Designing a nanobody against a Saccharopolyspora subtilisin inhibitor domain-containing protein

The target is a subtilisin inhibitor domain-containing protein from Saccharopolyspora.

Target sequence: MAALLLTPAMANATATTSHLTLTIASKNRAEEPRTVQLRCEPTGGTHPKAAEACKTLLAAGGNFDQIGQSQTGAQCTMVLRPVIASAHGTWQGKPVHFDKEFGNSCQATSNLGTVFDF

Starting nanobody, numbered sequentially rather than by an antibody scheme: DVQLVESGGGLVQPGGSLRLSCAASGRTISDYLMGWFRQAPGKAREFVVAISPVDGTFDAVSLEGRFTISRDNAKNTVYLQINSLRPEDTAVYYCASAEIRDEIGVGSASDWDYWGQGTLVTVSS

Predicted starting complex, target first:
């Protein structure tokens, strides 16, 4: 067993932070989903735009349904390729479970902004 | 057997509004990509608007948002609201549906599986 320096109490410490697994997956195709880890306060994880994503989520109070109030002013491609955008984990110590289907990845990014721009 | 029946066409004045209906039978419209095309005399069939099972919409940019698609799943009916009617909107309007699959080119008529017989809209000049 690796001597990770800290006890199971570190799991409780991470419960007071924001740790999200974000996924974009094809609904109708058997392909690997795109997945990143996002940490906020402090910013971290594997998300390529983590700082911007954290700012967006902080402004929305961690509520994914309140993101994307910009109303998708840009027109997305004229292709139906359904995707599911998912977020699972904790936000400021509370559990997060979010799943939403979009007609394509452009519509997902237009509605959810930088958070799902990976 | 899927059947799509359009109604609501007619003669309208420029600047007016019109709502077309598309009643579907044989299939539940909430499981399909539903849409509207139109065909003016002597021209190719042209994409207007579409709505997916999750209510995401696709609009032809050239129509400047004057065309709105909606649906009523309880009535198994899709609607096309046309506002600010212009003489160039004169066409036969077709309801269409496509089975959901990996990818659909929404603006391509050949990607759509089922078609109604059409309803004529004439905008007086």
């Amino acid at each position: 067993m690796a001597a990770l320096l800290l006890t199971p109490a570190m799991a409780n410490a991470t419960a007071t932070t924001s740790h999200l697994t974000l996924t974009i997956a094809s609904k109708n195709r058997a392909e690997e989903p795109r997945t990143v880890q996002l940490r906020c306060e402090p910013t971290g994880g594997t998300h390529p735009k983590a700082a911007e994503a954290c700012k967006t989520l902080l402004a929305a109070g961690g509520n994914f349904d309140q993101i994307g109030q910009s109303q998708t002013g840009a027109q997305c491609t004229m292709v139906l390729r359904p995707v599911i955008a998912s977020a699972h984990g904790t936000w400021q110590g509370k559990p997060v479970h979010f799943d939403k289907e979009f007609g394509n990845s452009c519509q997902a990014t237009s509605n959810l902004g930088t958070v799902f721009d990976f | 057997d899927v059947q799509l029946v359009e109604s609501g066409g007619g003669l309208v004045q420029p600047g007016g509004s019109l709502r077309l209906s598309c009643a579907a039978s044989g299939r539940t419209i909430s499981d399909y990509l539903m849409g509207w095309f139109r065909q003016a005399p002597g021209k190719a069939r042209e994409f207007v608007v579409a709505i997916s099972p999750v209510d995401g919409t696709f609009d032809a940019v050239s129509l400047e948002g004057r065309f709105t698609i909606s649906r009523d799943n309880a009535k198994n009916t899709v609607y096309l609201q046309i506002n600010s009617l212009r003489p160039e909107d004169t066409a036969v309007y077709y309801c269409a549906s496509a089975e959901i699959r990996d990818e659909i080119g929404v603006g391509s008529a050949s990607d759509w599986d089922y078609w109604g017989q059409g309803t004529l809209v004439t905008v007086s000049s």

All structures and binding outcomes here are predicted, not measured.

1. The first mutant is F58I/I104L. Phe58 in CDR2 lies against target Met78, Val79, Leu80 and Gln107, while Ile104 in CDR3 touches target Leu80 and hydrogen-bonds with it backbone to backbone. Modeling suggests that the pair greatly loosens binding versus the start, which remains the working design. No reliable pose emerges. Losing the broad aromatic ring may be costly, but either change could be responsible.

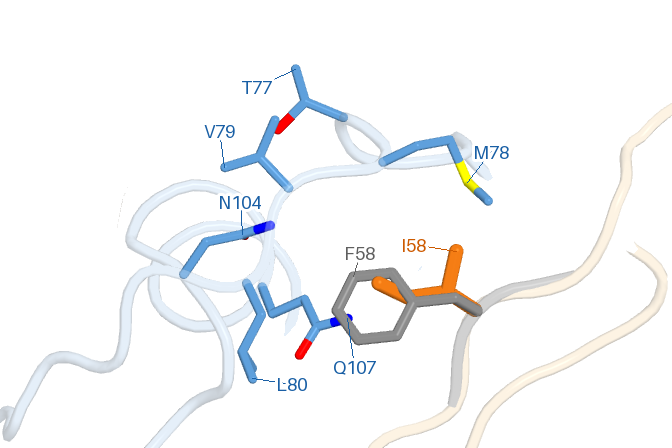
F58I overlaid on the earlier pose near target Met78, Val79, Leu80 and Gln107, with the old side chain gray, the new one orange and target residues blue. In every panel, a dashed line is a polar contact in that particular model; a bond that most other predictions lack is treated as absent in the text.

2. Consider V54H, which replaces a CDR2 valine resting against target Glu101. It tends to worsen predicted binding and is dropped. The complex cannot be placed with confidence, so it is only a guess that histidine is too bulky here.

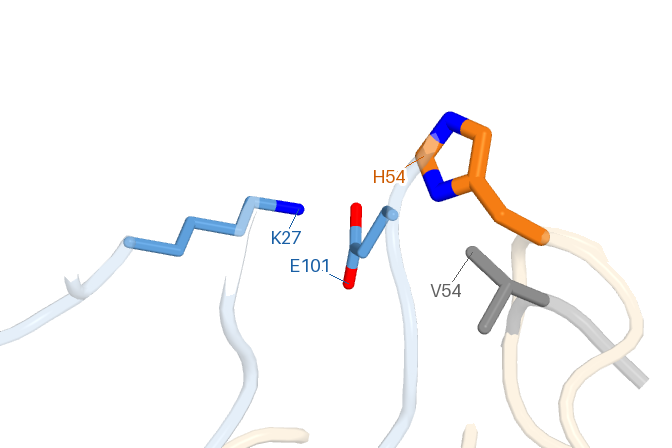
V54H beside target Lys27 and Glu101.

3. G105L/V106Y alters CDR3, where Gly105 grazes target Met78, and Val106 pairs with that methionine's backbone and touches both it and target Val79. For this mutant, predicted affinity declines sharply, and neither change is kept. There is no trustworthy pose to inspect, though the added bulk may disturb the backbone pairing.

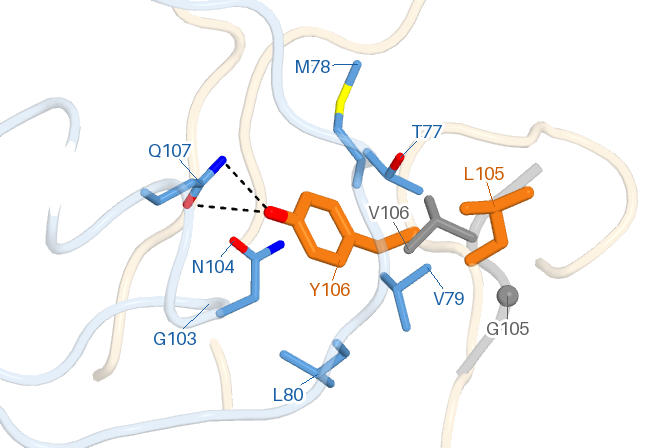
G105L and V106Y with target Thr77, Met78, Val79 and Leu80.

4. G56D/I100L changes two marginal contacts: Gly56 in CDR2 brushes target Gln107, and Ile100 in CDR3 brushes target Asn28 and Leu80. The modeled complex suggests essentially unchanged binding, so the working design stays. Asp56 meets target Phe102, Gly103 and Gln107 and hydrogen-bonds to the Gly103 backbone, while Leu100 only skims target Leu80. Placing a negative charge near target Glu101 may offset the new contacts.

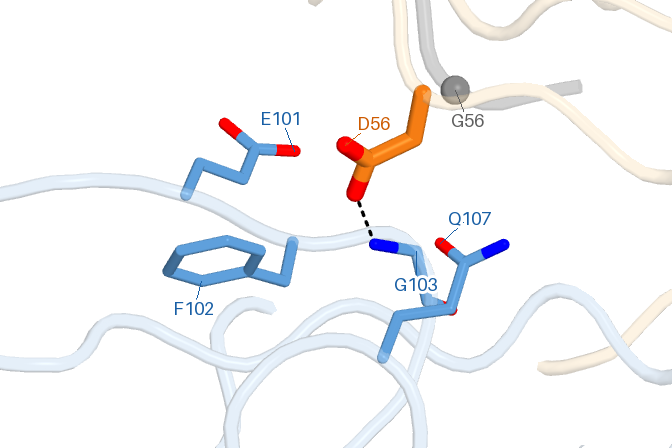
G56D among target Glu101, Phe102, Gly103 and Gln107.

5. Take G105L alone, at the glycine that grazes target Met78. It improves predicted binding and enters the working design. Leu105 rests on target Val79, probably burying more of this hydrophobic loop. That points to V106Y, alone or in combination, as the trouble in mutant 3.

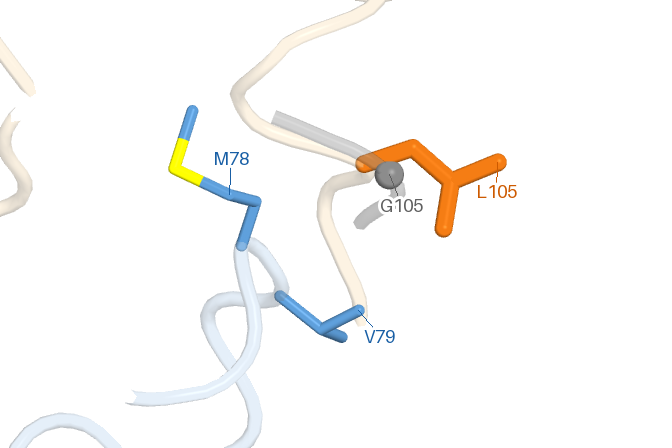
G105L next to target Met78 and Val79.

6. V54R/E103D replaces Val54, currently against target Glu101 and Phe102, and CDR3's Glu103, which touches target Val79 and forms a salt bridge with target Arg81. Computed affinity falls steeply, and the pair is discarded. No dependable pose is found. Aspartate may be too short for the bridge, or arginine too large for position 54.

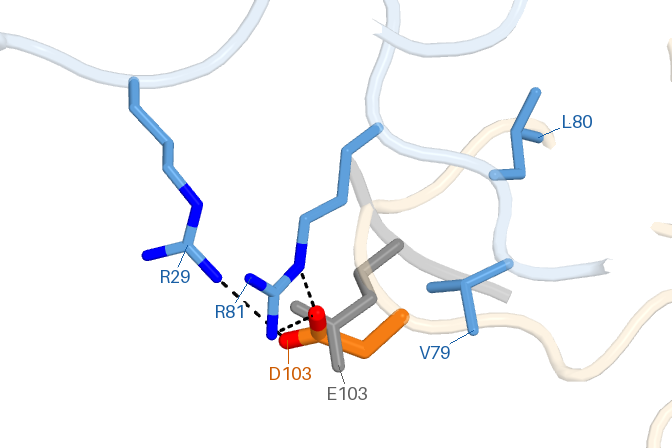
E103D near target Arg29, Val79, Leu80 and Arg81.

7. R101S shortens a CDR3 arginine that scarcely reaches target Pro82. The model suggests looser binding than in the working design, so arginine stays. Ser101 grazes target Asn28, and binder Ile100 settles against target Leu80. These contacts do not explain the loss.

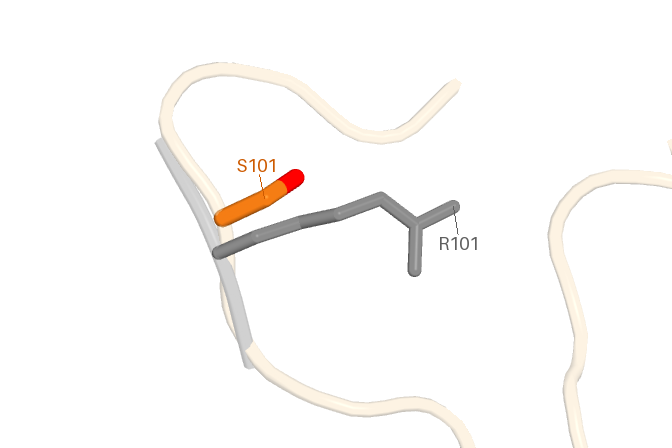
R101S, with no target residue close enough to draw.

8. Consider G56N/D102E, where Gly56 brushes target Gln107 and CDR3's Asp102 leans on target Asn28. The pair improves predicted binding, and both changes carry forward. Asn56 hydrogen-bonds to the backbone of target Glu101 and Gly103 and lies against Phe102 and Gly103 there. Binder Glu102 keeps the Asn28 contact, and binder Phe58 now reaches target Gly103. A neutral amide can both donate and accept hydrogen bonds, which plausibly suits exposed backbone, although this mutant cannot separate the two changes.

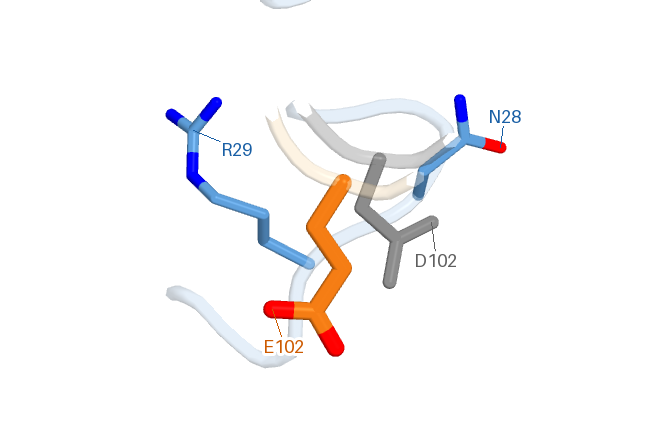
D102E beside target Asn28 and Arg29.

9. V54A/G107D changes Val54, which contacts target Glu101, and CDR3's Gly107, which just reaches target Met78. For this mutant, predicted affinity improves, and both join the working design. Ala54 retains its contact, while Asp107 lies against target Met78 and framework Phe47 loses touch with that methionine. A smaller residue 54 may ease the fit, or replacing glycine may steady CDR3, but neither change is tested alone.

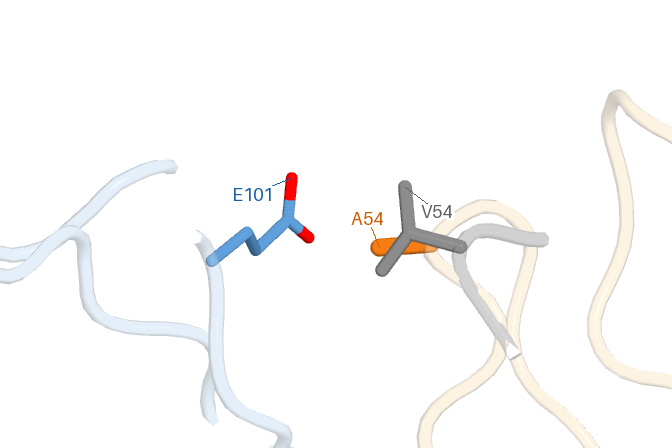
V54A beside target Glu101.

10. In F58Y/R101N, the original Phe58 spans target Met78, Val79, Leu80, Gly103 and Gln107, and binder Arg101 skims target Asn28. The modeled complex suggests much looser binding, so the pair is dropped. Tyr58 hydrogen-bonds to the backbone of target Val79 and Gly103, and Asn101 makes a backbone hydrogen bond with target Asn28. Despite some added packing elsewhere, binder Asn56 loses its bond to target Glu101, and binder Val106 leaves target Val79. The new bonds may come at the expense of better ones.

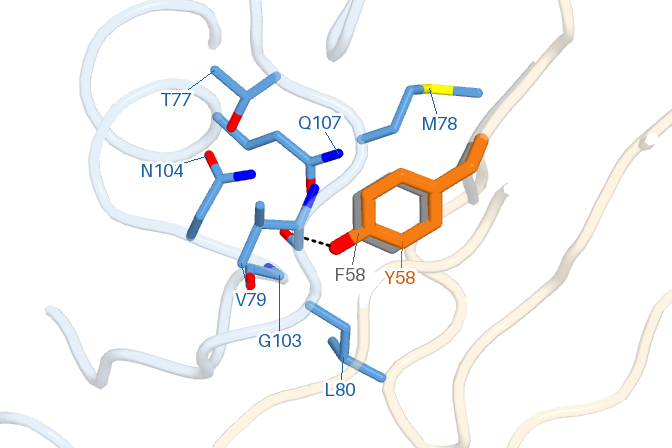
F58Y among target Met78, Val79, Leu80, Gly103 and Gln107.

11. Now take A54V/F58Y, which changes the alanine against target Glu101 and the same phenylalanine on the target's Met78 to Leu80 loop. It worsens predicted binding greatly and is not kept. Val54 keeps the contact and Tyr58 bonds to the target Gly103 backbone, but binder Asn56 again loses its bond to target Glu101. The repetition suggests that the hydroxyl disturbs the asparagine, though restoring valine may also cost something.

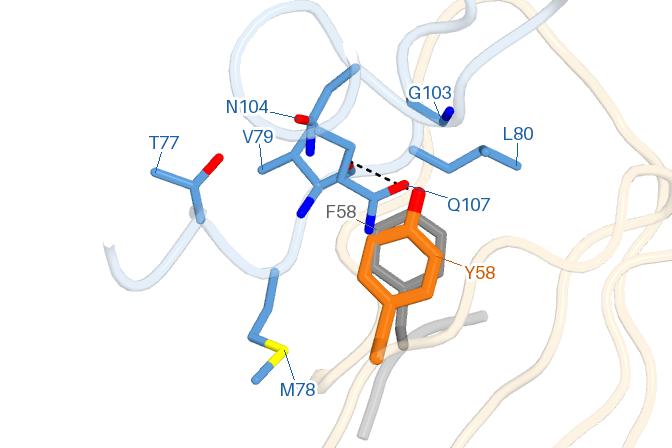
F58Y with target Met78, Val79, Leu80 and Gly103.

12. F58K/E103D replaces that ring along with the glutamate that touches target Val79 and bridges to target Arg81. Expected affinity declines steeply, leaving the working design in place. No convincing pose results. Lysine probably suits the hydrophobic patch poorly, and E103D has now appeared in two large losses, though never alone.

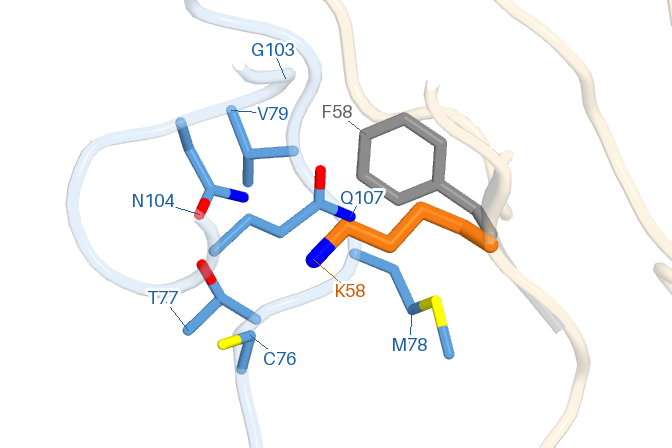
F58K overlaid on the earlier pose, near target Met78, Val79, Gly103 and Gln107.

13. N56G/E102D restores two starting residues. Asn56 bonds to the backbone of target Glu101 and Gly103, and binder Glu102 currently rests on target Arg29. Modeling suggests that the reversal loosens binding greatly, so it is rejected. Gly56 merely brushes target Gln107, whereas Asp102 still meets target Arg29. The vanished asparagine contacts are the most visible candidate for the loss.

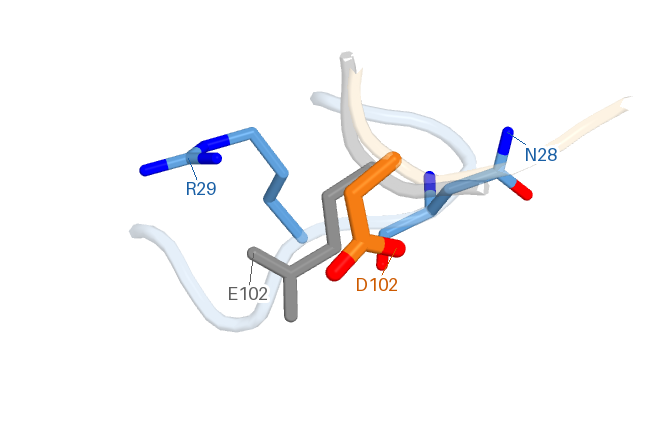
E102D near target Asn28 and Arg29.

14. Consider S52I/T57Y in CDR2, where Ser52 touches target Leu80 and Thr57 makes a backbone hydrogen bond with target Gln107. Predicted binding is far worse, and both are dropped. Tyr57 preserves that bond, but Ile52 contacts target Glu101 and Phe102 instead of Leu80. Despite gains elsewhere, binder Leu33 loses target Leu80 and binder Asn56 loses target Gly103. The extra bulk may shift CDR2.

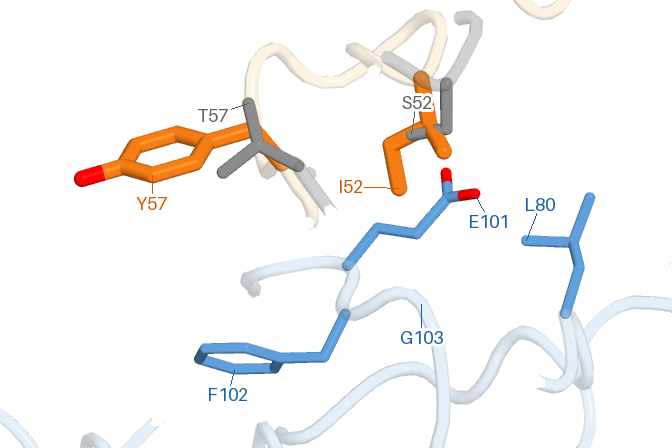
S52I and T57Y with target Leu80, Glu101, Phe102 and Gly103.

15. S52Q/F58Y changes two binder residues that share target Leu80. For this mutant, computed affinity drops sharply, and the working design stands. Gln52 still touches Leu80, but Tyr58 retains only target Met78 and Leu80. Binder Asn56 loses its backbone bonds and its contact with target Phe102, which suggests crowding within CDR2.

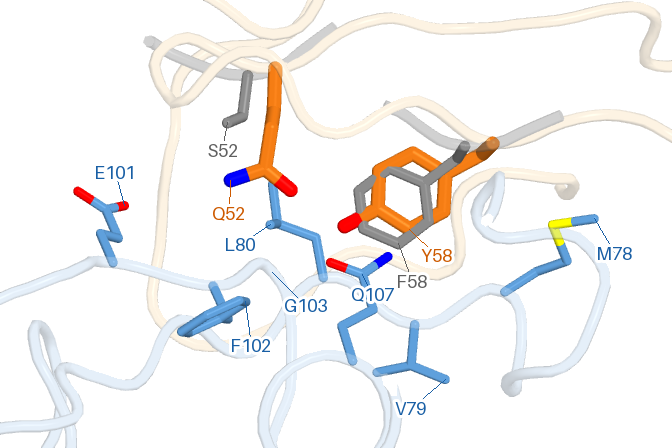
S52Q and F58Y near target Met78, Leu80, Glu101 and Gly103.

16. N56G alone removes the amide bonded to the backbone of target Glu101 and Gly103. The modeled complex suggests weaker binding, so asparagine stays. Gly56 only grazes target Gln107, supporting a contribution from the asparagine's contacts. The loss is smaller than in mutant 13, which implies that binder Glu102 helps too.

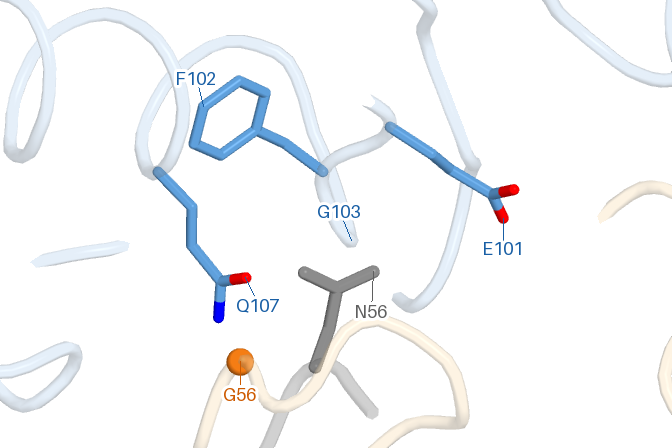
N56G among target Glu101, Phe102, Gly103 and Gln107.

17. Take S52R, at the serine against target Leu80. It makes predicted binding much worse and is discarded. Arg52 reaches target Leu80, Pro82, Glu101 and Gly103 and forms a salt bridge with that glutamate. Meanwhile, binder Asn56 loses its backbone bonds and its contact with target Phe102. The long side chain appears to displace the asparagine, at a cost the salt bridge does not repay.

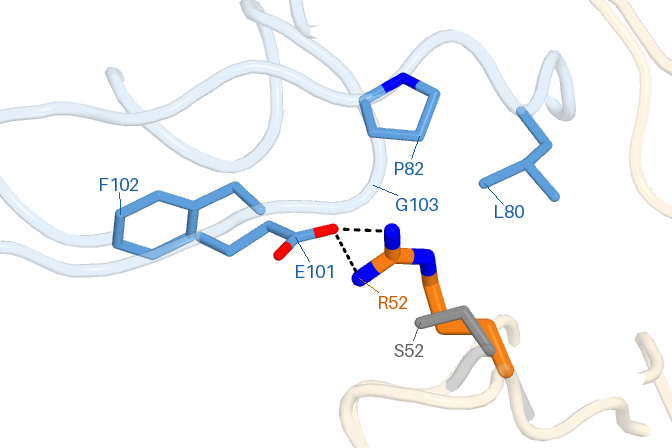
S52R with target Leu80, Pro82, Glu101, Phe102 and Gly103.

The best design overall carries V54A/G56N/D102E/G105L/G107D. It has a confidently modeled interface and is predicted to bind far better than the start.

Final sequence: DVQLVESGGGLVQPGGSLRLSCAASGRTISDYLMGWFRQAPGKAREFVVAISPADNTFDAVSLEGRFTISRDNAKNTVYLQINSLRPEDTAVYYCASAEIREEILVDSASDWDYWGQGTLVTVSS

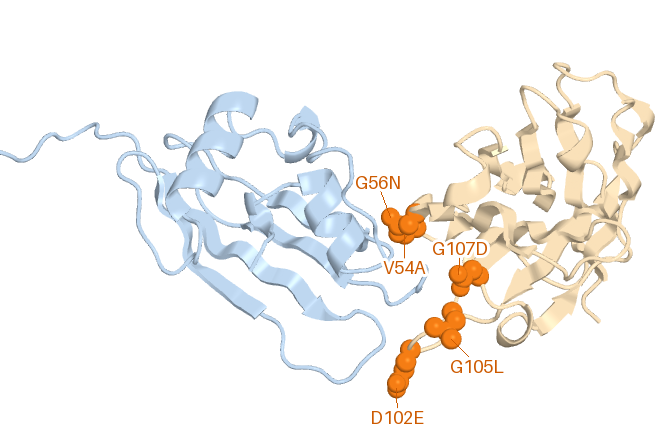
The final complex, with the target pale blue, the binder pale orange and side chains that differ from the start as orange spheres.

The predictions favor a binder that covers the target's hydrophobic Met78, Val79 and Leu80 loop. Binder Ile104 and Val106 pair with its backbone, while Phe58, Leu105 and Leu33 supply nonpolar packing. Around that core, they favor a neutral amide at binder position 56 for the backbone of target Glu101 and Gly103, with a small serine at 52 apparently leaving it room. The best model also has binder Glu103 bridging to target Arg81, binder Glu102 beside target Arg29, and a backbone hydrogen bond between binder Thr57 and target Gln107. Binder Ala54 and Asp107 are favored as a pair.

The predictions disfavor larger side chains at binder positions 52 and 54, glycine at 56 and serine at 101. Replacing binder Phe58, shortening its Glu103 or putting tyrosine at 106 also looks costly, although that evidence comes only from paired changes. Above all, they favor preserving the hydrogen bonds of binder Asn56 over adding new contacts beside it.